# Side-chain swaps in a minibinder against a Venturiales NAD(P)-binding protein

The target is an NAD(P)-binding protein from Venturiales.

Target sequence: MSTSSLPKRPADSGAQFCPPQHHNTEGPTDPKTTTLPPNFTVLIAGGSRGIGLGIARSYALAGVANLIISSRTLSSCEDAARSIIQLNPRVKVLCQECDVTSSEQIQNLFEAVKKGFGRLDVLVINAGSSTALTEVREGGLKDWPRGMIEGPSTELERLWKINVNAPFLLQHHFLPLLEETKDGAQAVIQIGSAAAHYIDPEIMATSYSLTKFAATRQIEHVHEGHNKNGIVAYCIQPGGVKTDLSDGVPEGKGWEKLLIDSPNLCGGFCIWLTKEKRQWLSGRYLDARWDIPTLLSKREEILNKDLLKLRMALN

Starting binder sequence: SAEKEFYLQALRDLFKEFIEEGPDWSSAQIKKHGKLLIKFFLYMNEGFTEDDAEPILDELIAERDS

Co-folded model of the target and the binder:
């Protein structure tokens, strides 16, 4: 018997759960065909570039009243704000420098949002870090550390601070304002990753995958603890989106070509998800590439089996 | 299906660029690395199989070697 007869890890990240997949906004996720409630206020932590900027621009196209853009660099937030205002001059944009690993700076961000707007409809947690490329492979090419041994022993701690602790701190500070905004969307969105479901060091760095798993589970805790107070909580896989910094992909081998999804895709999904309160999806892992009509057709199945949550498999 | 064709075309374009711009590797090294890229893309998208994709990689390696 050869080792080739061993089962391959099944594809179980749900990418094909709601076919056909979409790689850009369309139909129900088109921001230009959406009407948002008045005074709709959205905070995007990590909103100045990449997926976060795509989300911010999508909300602007949908006619959001207020956007708060935070990142570690104030000038990046201001550049993003100018881009947003060019798309829709009616949007009020607040820029705030915030290192999301600092509880003090998150408290300052909270106070700025409360003073500036007095409400919050959606918290989008996009701030995060990809894997450092600490390994050198054949040909001199840099790669992520694989398994439990490669790379510096401090890599997990570095990623945990950004990808796990920071989402917890943001939720700790902002959930009260979301709960107090009783006429609001009362939504928390964690930008997640299919990496949360990968247990293969050849496919993704183990440390990164662990942090995305933990962040995904936090959304389940937010739902279970706060849904009675009006909170809806979602984890969204944003698709494979190319960024200018090639976040976490190995050097020089065409890996960027695997990132075939528009930076706008996730934003359109966020808007569809938050323009009304979708209780039946709260506490669940969702994929921005999913076909909305197909997802809607699965509502009863998702509810009856309590799908799209992390579970110990017993079949 | 149209979705499978989309992914396989994306892989073809990837392999062409990878083979042209990669390090000075043997055909065996290119195949090893290309199979890793196939596996990653399969995990991310789930819409094709390794059996669908490996012949594309083999074809492009053969073209390089000719």
């Amino acid at each position: 018997m050869s080792t080739s007869s061993l089962p391959k890890r099944p594809a179980d990240s749900g990418a094909q759960f709601c076919p056909p997949q979409h790689h850009n906004t369309e139909g129900p996720t088109d921001p230009k065909t959406t009407t948002l409630p008045p005074n709709f206020t959205v905070l995007i932590a990590g909103g100045s570039r990449g997926i976060g900027l795509g989300i911010a621009r999508s909300y602007a196209l949908a006619g959001v009243a207020n956007l708060i853009i935070s990142s570690r660099t104030l000038s990046s937030c201001e550049d993003a704000a100018r881009s947003i205002i060019q798309l829709n001059p009616r949007v009020k944009v607040l820029c705030q420098e915030c290192d999301v690993t600092s509880s003090e700076q998150i408290q300052n961000l909270f106070e700025a949002v409360k003073k500036g707007f007095g409400r919050l409809d959606v918290l989008v947690i996009n701030a995060g870090s990809s894997t450092a490329l600490t390994e050198v492979r054949e040909g001199g090419l840099k790669d992520w550390p694989r398994g439990m041994i490669e790379g510096p022993s401090t890599e997990l701690e570095r990623l945990w601070k950004i990808n796990v602790n920071a989402p917890f701190l943001l939720q700790h500070h902002f959930l009260p304002l979301l709960e107090e905004t009783k006429d609001g969307a009362q939504a928390v969105i964690q930008i997640g990753s299919a990496a949360a479901h990968y247990i293969d060091p050849e496919i993704m760095a183990t440390s990164y995958s662990l942090t995305k798993f933990a962040a995904t589970r936090q959304i389940e805790h937010v739902h279970e603890g706060h849904n009675k107070n009006g909170i809806v909580a979602y984890c969204i896989q944003p698709g494979g989106v190319k960024t200018d910094l090639s976040d976490g992909v190995p050097e020089g081998k065409g890996w960027e070509k695997l990132l075939i999804d528009s930076p706008n895709l996730c934003g359109g999904f966020c808007i569809w998800l938050t323009k009304e309160k979708r209780q039946w999806l709260s506490g669940r892992y969702l994929d921005a590439r999913w076909d909305i009509p197909t997802l809607l057709s699965k509502r009863e199945e998702i509810l009856n089996k309590d799908l799209l949550k992390l579970r110990m498999a017993l079949n | 299906s149209a979705e499978k064709e989309f992914y396989l075309q994306a892989l073809r374009d990837l392999f062409k660029e990878f083979i042209e711009e990669g390090p000075d590797w043997s055909s065996a090294q290119i195949k090893k690395h290309g199979k890793l890229l196939i596996k990653f893309f399969l995990y991310m998208n789930e819409g094709f199989t390794e059996d669908d994709a490996e012949p594309i990689l083999d074809e492009l390696i053969a073209e390089r070697d000719s």

Every structure and binding outcome here is computed, and none is measured.

## Candidate 1: P23W

Predicted affinity after P23W stands below that of the starting design, which remains the current lead. Binder P23, in the loop after helix 1, only grazes target K253. The variant yields no reliable pose, so its contacts cannot explain the drop. The loop may accommodate a bulky indole poorly.

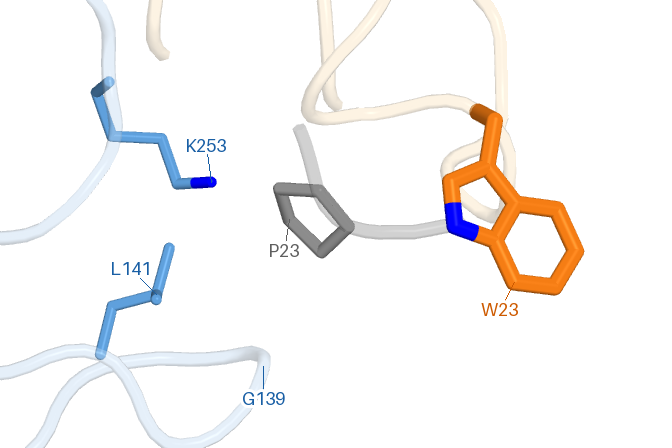
P23W is overlaid on the earlier design's pose, with the old side chain gray, the new one orange, and target G139, L141 and K253 blue. Dashes in these pictures mark polar contacts in a single prediction; the text goes by what most predictions agree on, which may be fewer bonds.

## Candidate 2: L37M+M44E

Against the target, L37M+M44E is predicted to perform worse than the current lead, and neither swap is kept. On binder helix 2, L37 rests against target W255 and L258, while the M44 backbone hydrogen-bonds to target R289. The variant cannot be placed with confidence. A looser fit at 37 or an unwelcome charge at 44 could be responsible.

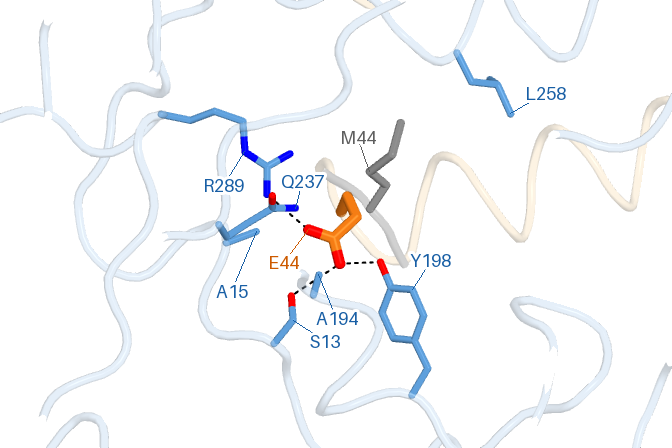
M44E is shown with target residues including Y198, L258 and R289.

## Candidate 3: E3D+L14A

Next to the current lead, E3D+L14A is expected to bind better, and it takes over. Both swaps lie on binder helix 1. Shortening E3 gives up a hydrogen bond to target Q16 and contact with Q21, but A14 still meets target G254, K257 and L258, as leucine does.

Nearby, binder E17 trades its salt bridge with target K257 for packing at G252 and G254 and a hydrogen bond to the G254 backbone. Binder Y7 and Y43 each lose a hydrogen bond. Alanine may let the helix settle more snugly, although the pairing leaves the credit uncertain.

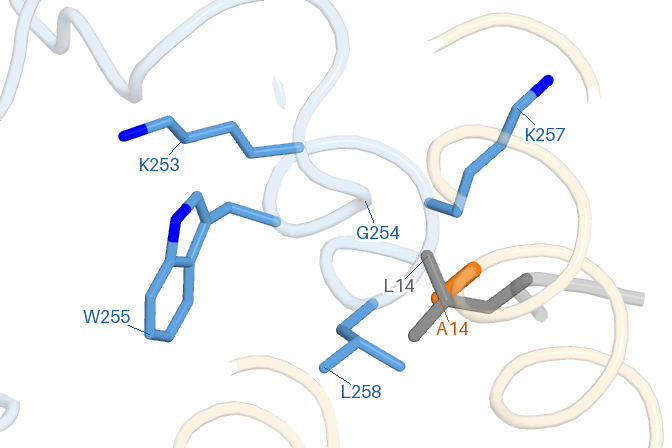
L14A appears with target K253, G254, W255, K257 and L258.

## Candidate 4: P23L+F40M

With P23L+F40M, the binder is modelled to engage the target much as before, so the current lead stays. Binder P23 touches target G139 and L141 in the lead, whereas L23 finds no lasting partner. On helix 2, M40 preserves the phenylalanine's contacts with target I203, W255 and L258 and adds Y198, while binder M44 reaches target L258. A flexible hydrophobic chain seems able to stand in for the ring.

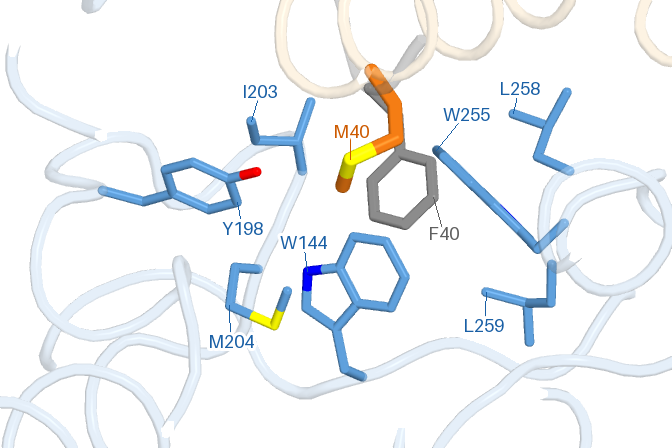
F40M is shown among target residues including Y198, I203, W255 and L258.

## Candidate 5: A14K+L37Y

Computed affinity after A14K+L37Y stands far below that of the current lead, and the pair is dropped. Binder A14 and L37, on neighbouring helices, both contact target G254 and L258. No dependable pose emerges for the variant. Two larger side chains may crowd this shared surface, and lysine at 14 could also repel target K257.

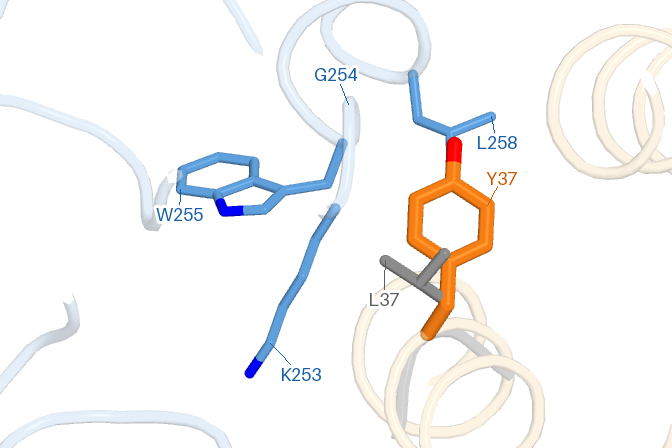
L37Y appears with target K253, G254, W255 and L258.

## Candidate 6: K39M+E50D

K39M+E50D performs worse against the target than the current lead in the prediction, and it is set aside. Binder K39, on helix 2, forms salt bridges with target D200 and E202 and lies against L6, P7 and I203. Methionine still touches E202 and I203 but offers no charge.

On helix 3, binder E50 only brushes target L6, and D50 has no steady contact. The missing salt bridges are the likelier cause, though binder H33 also loses its hold on target K253.

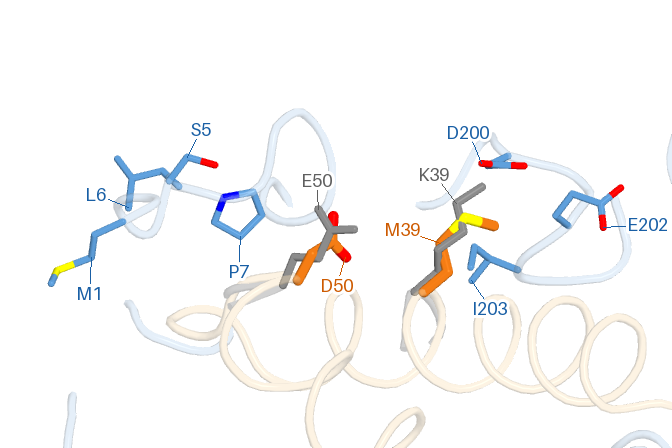
K39M+E50D is shown with target residues including L6, D200, E202 and I203.

## Candidate 7: Y43L+N45Q

Next to the current lead, Y43L+N45Q is predicted to bind about equally well, and it is not adopted. Near the end of binder helix 2, L43 retains the tyrosine's backbone hydrogen bond to target S13 and its packing with Y198 and I203. It loses contact with target A194 and M204 and the hydrogen bond to the A195 backbone.

Binder N45 hydrogen-bonds to target Q21, whereas Q45 merely skims Q16 and Q21. The contacts do not explain why these losses cost so little.

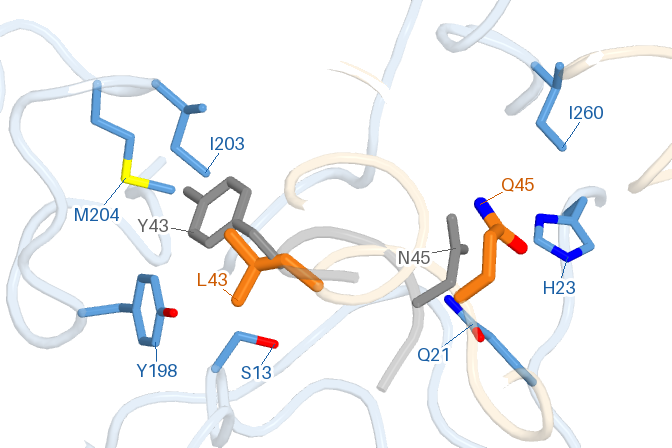
Y43L+N45Q appears with target residues including S13, Q21, Y198 and I203.

## Candidate 8: A14I+E17L

Carrying A14I+E17L, the binder is expected to bind less readily, so the current lead is unchanged. On helix 1, I14 meets the same target residues as alanine. L17 keeps contact with target K257 but loses G252 and G254, including the glutamate's hydrogen bond to the G254 backbone.

Binder F18 and H33 also let go of target K253. Despite new contacts elsewhere, extra bulk at 14 or the loss of a polar anchor at 17 may loosen the grip on this target loop.

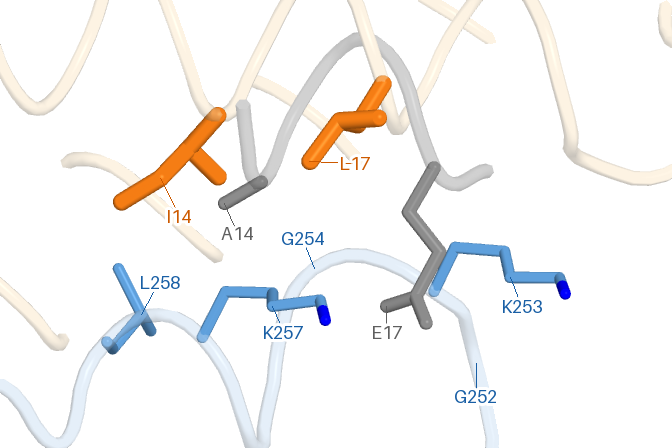
A14I+E17L is shown with target G252, K253, G254, K257 and L258.

## Candidate 9: A10M+K39L

Modelled affinity after A10M+K39L falls below that of the current lead, and both swaps are discarded. On binder helix 1, M10 adds target L258 to alanine's contact with I260. On helix 2, L39 keeps only target I203 and forfeits the salt bridges to D200 and E202. Binder E17 also loses its hydrogen bond to target G254. A second decline with an uncharged residue at 39 suggests that the charge matters, though neither candidate isolates it.

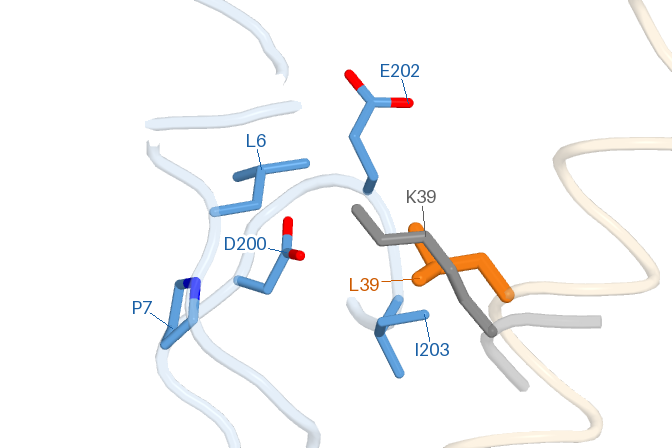
K39L appears with target L6, P7, D200, E202 and I203.

## Candidate 10: Y7F+E17T

Against the target, Y7F+E17T is computed to perform worse than the current lead, which stays in place. On binder helix 1, F7 keeps tyrosine's contact with target I260 and adds H23. T17 touches only target G254, without the glutamate's hydrogen bond or its packing with G252 and K257. Threonine may be too short to make the bond, just as leucine lacks the chemistry for it, but Y7F could share the blame.

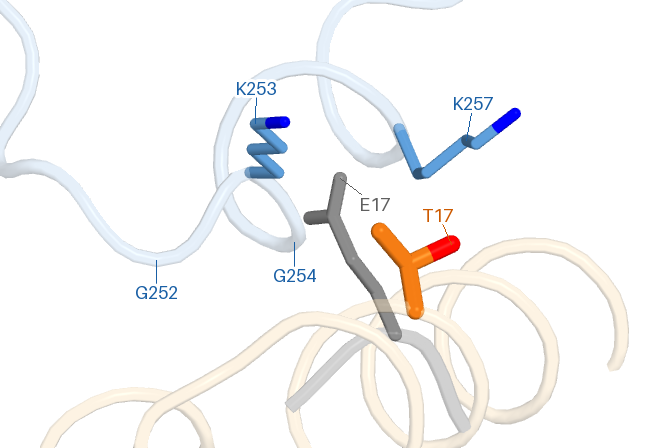
E17T is shown with target G252, K253, G254 and K257.

## Candidate 11: D3E+E46G

Next to the current lead, D3E+E46G is predicted to bind better, and both swaps carry forward. Binder D3 has no stable partner, while the restored, longer glutamate hydrogen-bonds to the backbone of target Q21. In the loop after helix 2, G46 gives up the glutamate's hydrogen bond to target S13 and its packing with A15 and Q16, and only grazes D12 and Q16.

Binder Y7 regains its hydrogen bond to target Q21, and binder E17 and E21 settle against target K253, although binder H33 loses a hydrogen bond there. Longer reach at 3 or removal of an acid near target D12 may help.

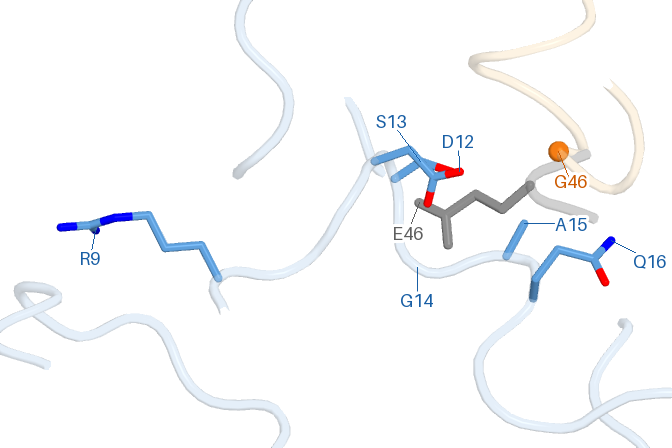
E46G appears with target residues including D12, S13, A15 and Q16.

## Candidate 12: A14W+F40M

With A14W+F40M, the binder is modelled to bind far less readily, and the current lead holds. Binder A14 touches target G254 and L258, whereas W14 also spreads over K253, W255 and K257 and hydrogen-bonds to the target backbone. M40 keeps target W144 and W255 and exchanges L259 for I203.

Further along helix 1, binder Y7 loses its packing with target H23 and I260, and binder L11 loses target L258. Since F40M is tolerated in candidate 4, tryptophan is the likelier cause, perhaps gaining its own contacts by levering the helix away.

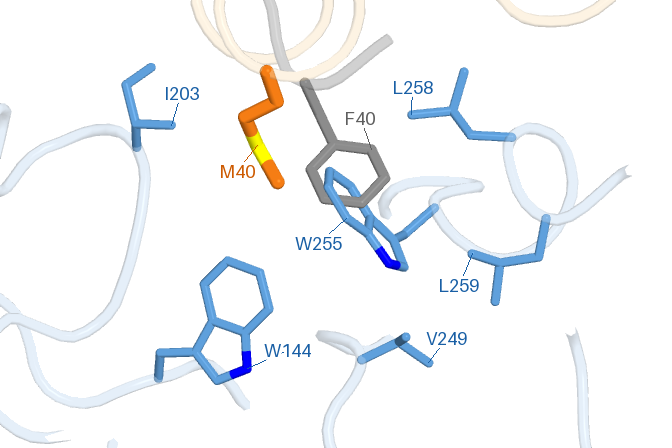
F40M is shown among target residues including W144, I203, W255 and L259.

## Candidate 13: A10V

Predicted affinity after A10V stands above that of the current lead, which it replaces. On binder helix 1, A10 hardly reaches target L258 and I260, while valine sits against both. This lone swap helps even though binder L11 loses contact with target L258, probably because it fills a small hydrophobic gap. Methionine reaches the same pair in candidate 9, where K39L may mask any benefit.

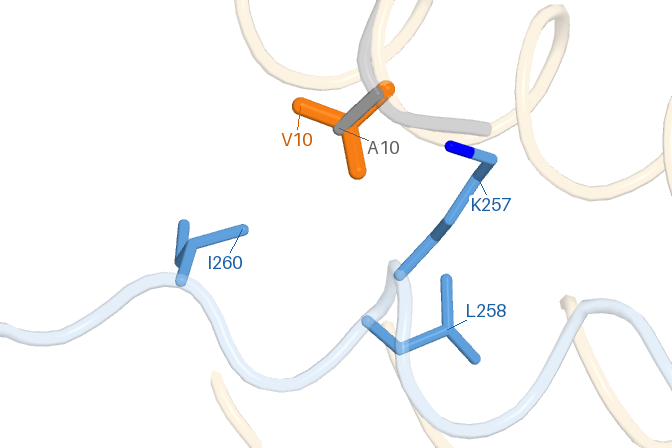
A10V appears with target K257, L258 and I260.

## Candidate 14: F18L+G22S

Against the target, F18L+G22S is predicted to perform far better than the current lead, and it becomes the new one. Binder L18, on helix 1, lies against target K253 as phenylalanine does. In the following loop, G22 scarcely meets that lysine, but S22 hydrogen-bonds to it.

Binder E21 switches from packing against K253 to backbone-mediated hydrogen bonds with it, and binder W25 gains contact with the lysine as binder E17 loses it. A better organized polar network around K253 plausibly explains the gain, although neither swap is tested alone.

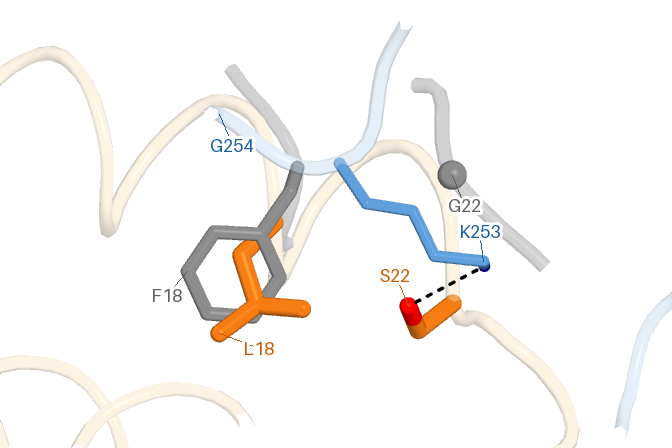
F18L+G22S is shown with target K253 and G254.

## Candidate 15: Q29R

Next to the current lead, Q29R is expected to bind about equally well, so glutamine stays. Early in binder helix 2, arginine turns a hydrogen bond with target E138 into a salt bridge. Binder H33 and F40 also gain contacts with target K253 and W144, respectively. The cost of stripping water from the charges may offset their attraction.

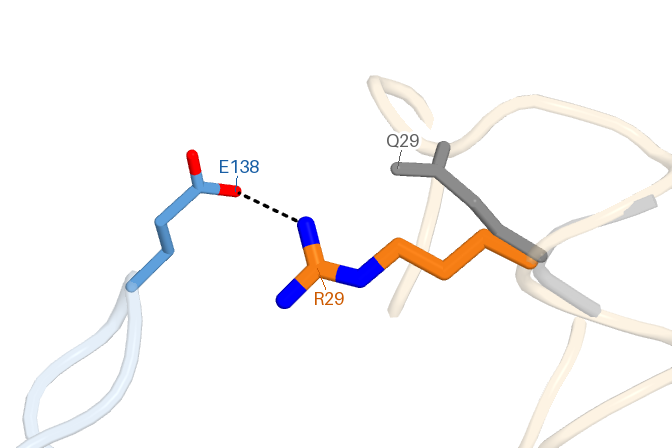
Q29R appears with target E138.

## Candidate 16: N45Q

With N45Q alone, the binder is computed to bind much as before, and the current lead is retained. At the end of helix 2, glutamine loses asparagine's hydrogen bond to target R289 but keeps the backbone hydrogen bonds to target Q16 and Q21. Those bonds need no particular side chain, which may explain the tolerance, and the outcome agrees with candidate 7.

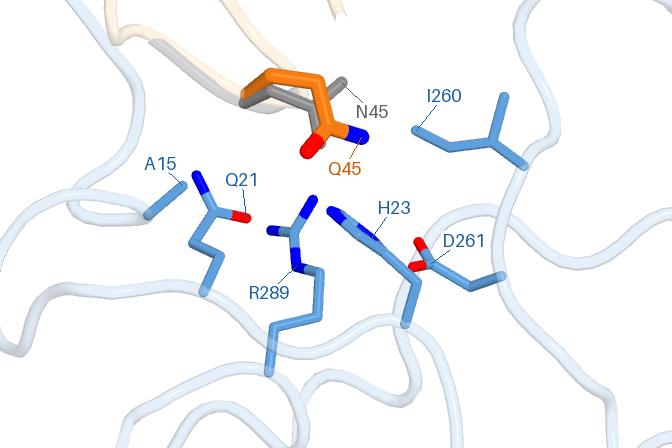
N45Q is shown with target residues including Q21, H23 and R289.

## Candidate 17: L42W

Modelled affinity after L42W stands roughly level with that of the current lead, and the swap is left out. Binder L42, on helix 2, touches target A11. Tryptophan adds target D12 and Y198 and a hydrogen bond to the A11 backbone, but binder Y43 loses its backbone-to-backbone bond with target S13. The gain and the loss may cancel.

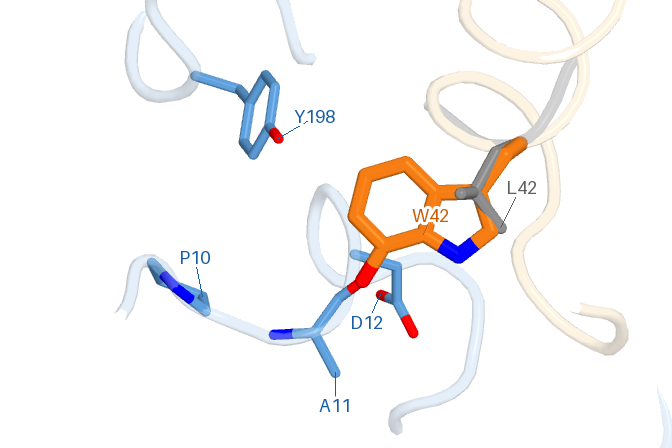
L42W appears with target P10, A11, D12 and Y198.

## What the target wants from a binder

The best design is candidate 14, which differs from the start by A10V+L14A+F18L+G22S+E46G. It is predicted to bind far better than the start, with a confidently modelled interface.

Final binder sequence: SAEKEFYLQVLRDAFKELIEESPDWSSAQIKKHGKLLIKFFLYMNGGFTEDDAEPILDELIAERDS

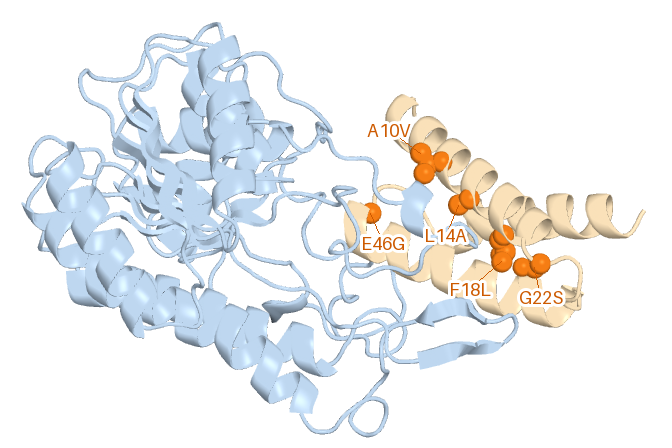
The whole final complex shows the target in pale blue, the binder in pale orange, and side chains that differ from the start as orange spheres.

The predictions favor a hydrophobic binder face over target I203, W255, L258 and I260, supplied by F6, Y7 and V10 on helix 1 and L36, L37, F40 and F41 on helix 2. Size matters along this face. Valine outperforms alanine at binder position 10, whereas position 14 appears to want a small side chain: designs with leucine, isoleucine, lysine or tryptophan there trail their alanine counterparts, though always alongside another swap.

Around that face, the predictions favor well-placed polar groups. Binder K39 offers a positive charge to target D200 and E202, binder E17 reaches the backbone of target G254, and binder E3 hydrogen-bonds to target Q16 and Q21 in designs that also carry glycine at 46. Binder L18, E21, S22, W25 and H33 surround target K253 with packing and hydrogen bonds, and the leucine and serine together bring the largest predicted gain.

The predictions argue against bulk at binder position 14, tryptophan at 23, and removal of E17 or K39. They give no support to replacing L37 or putting an acid at 44. Positions 29, 40, 42, 43 and 45 tolerate some change without benefit, so an added contact is worth pursuing only when the predicted fit of the whole binder improves.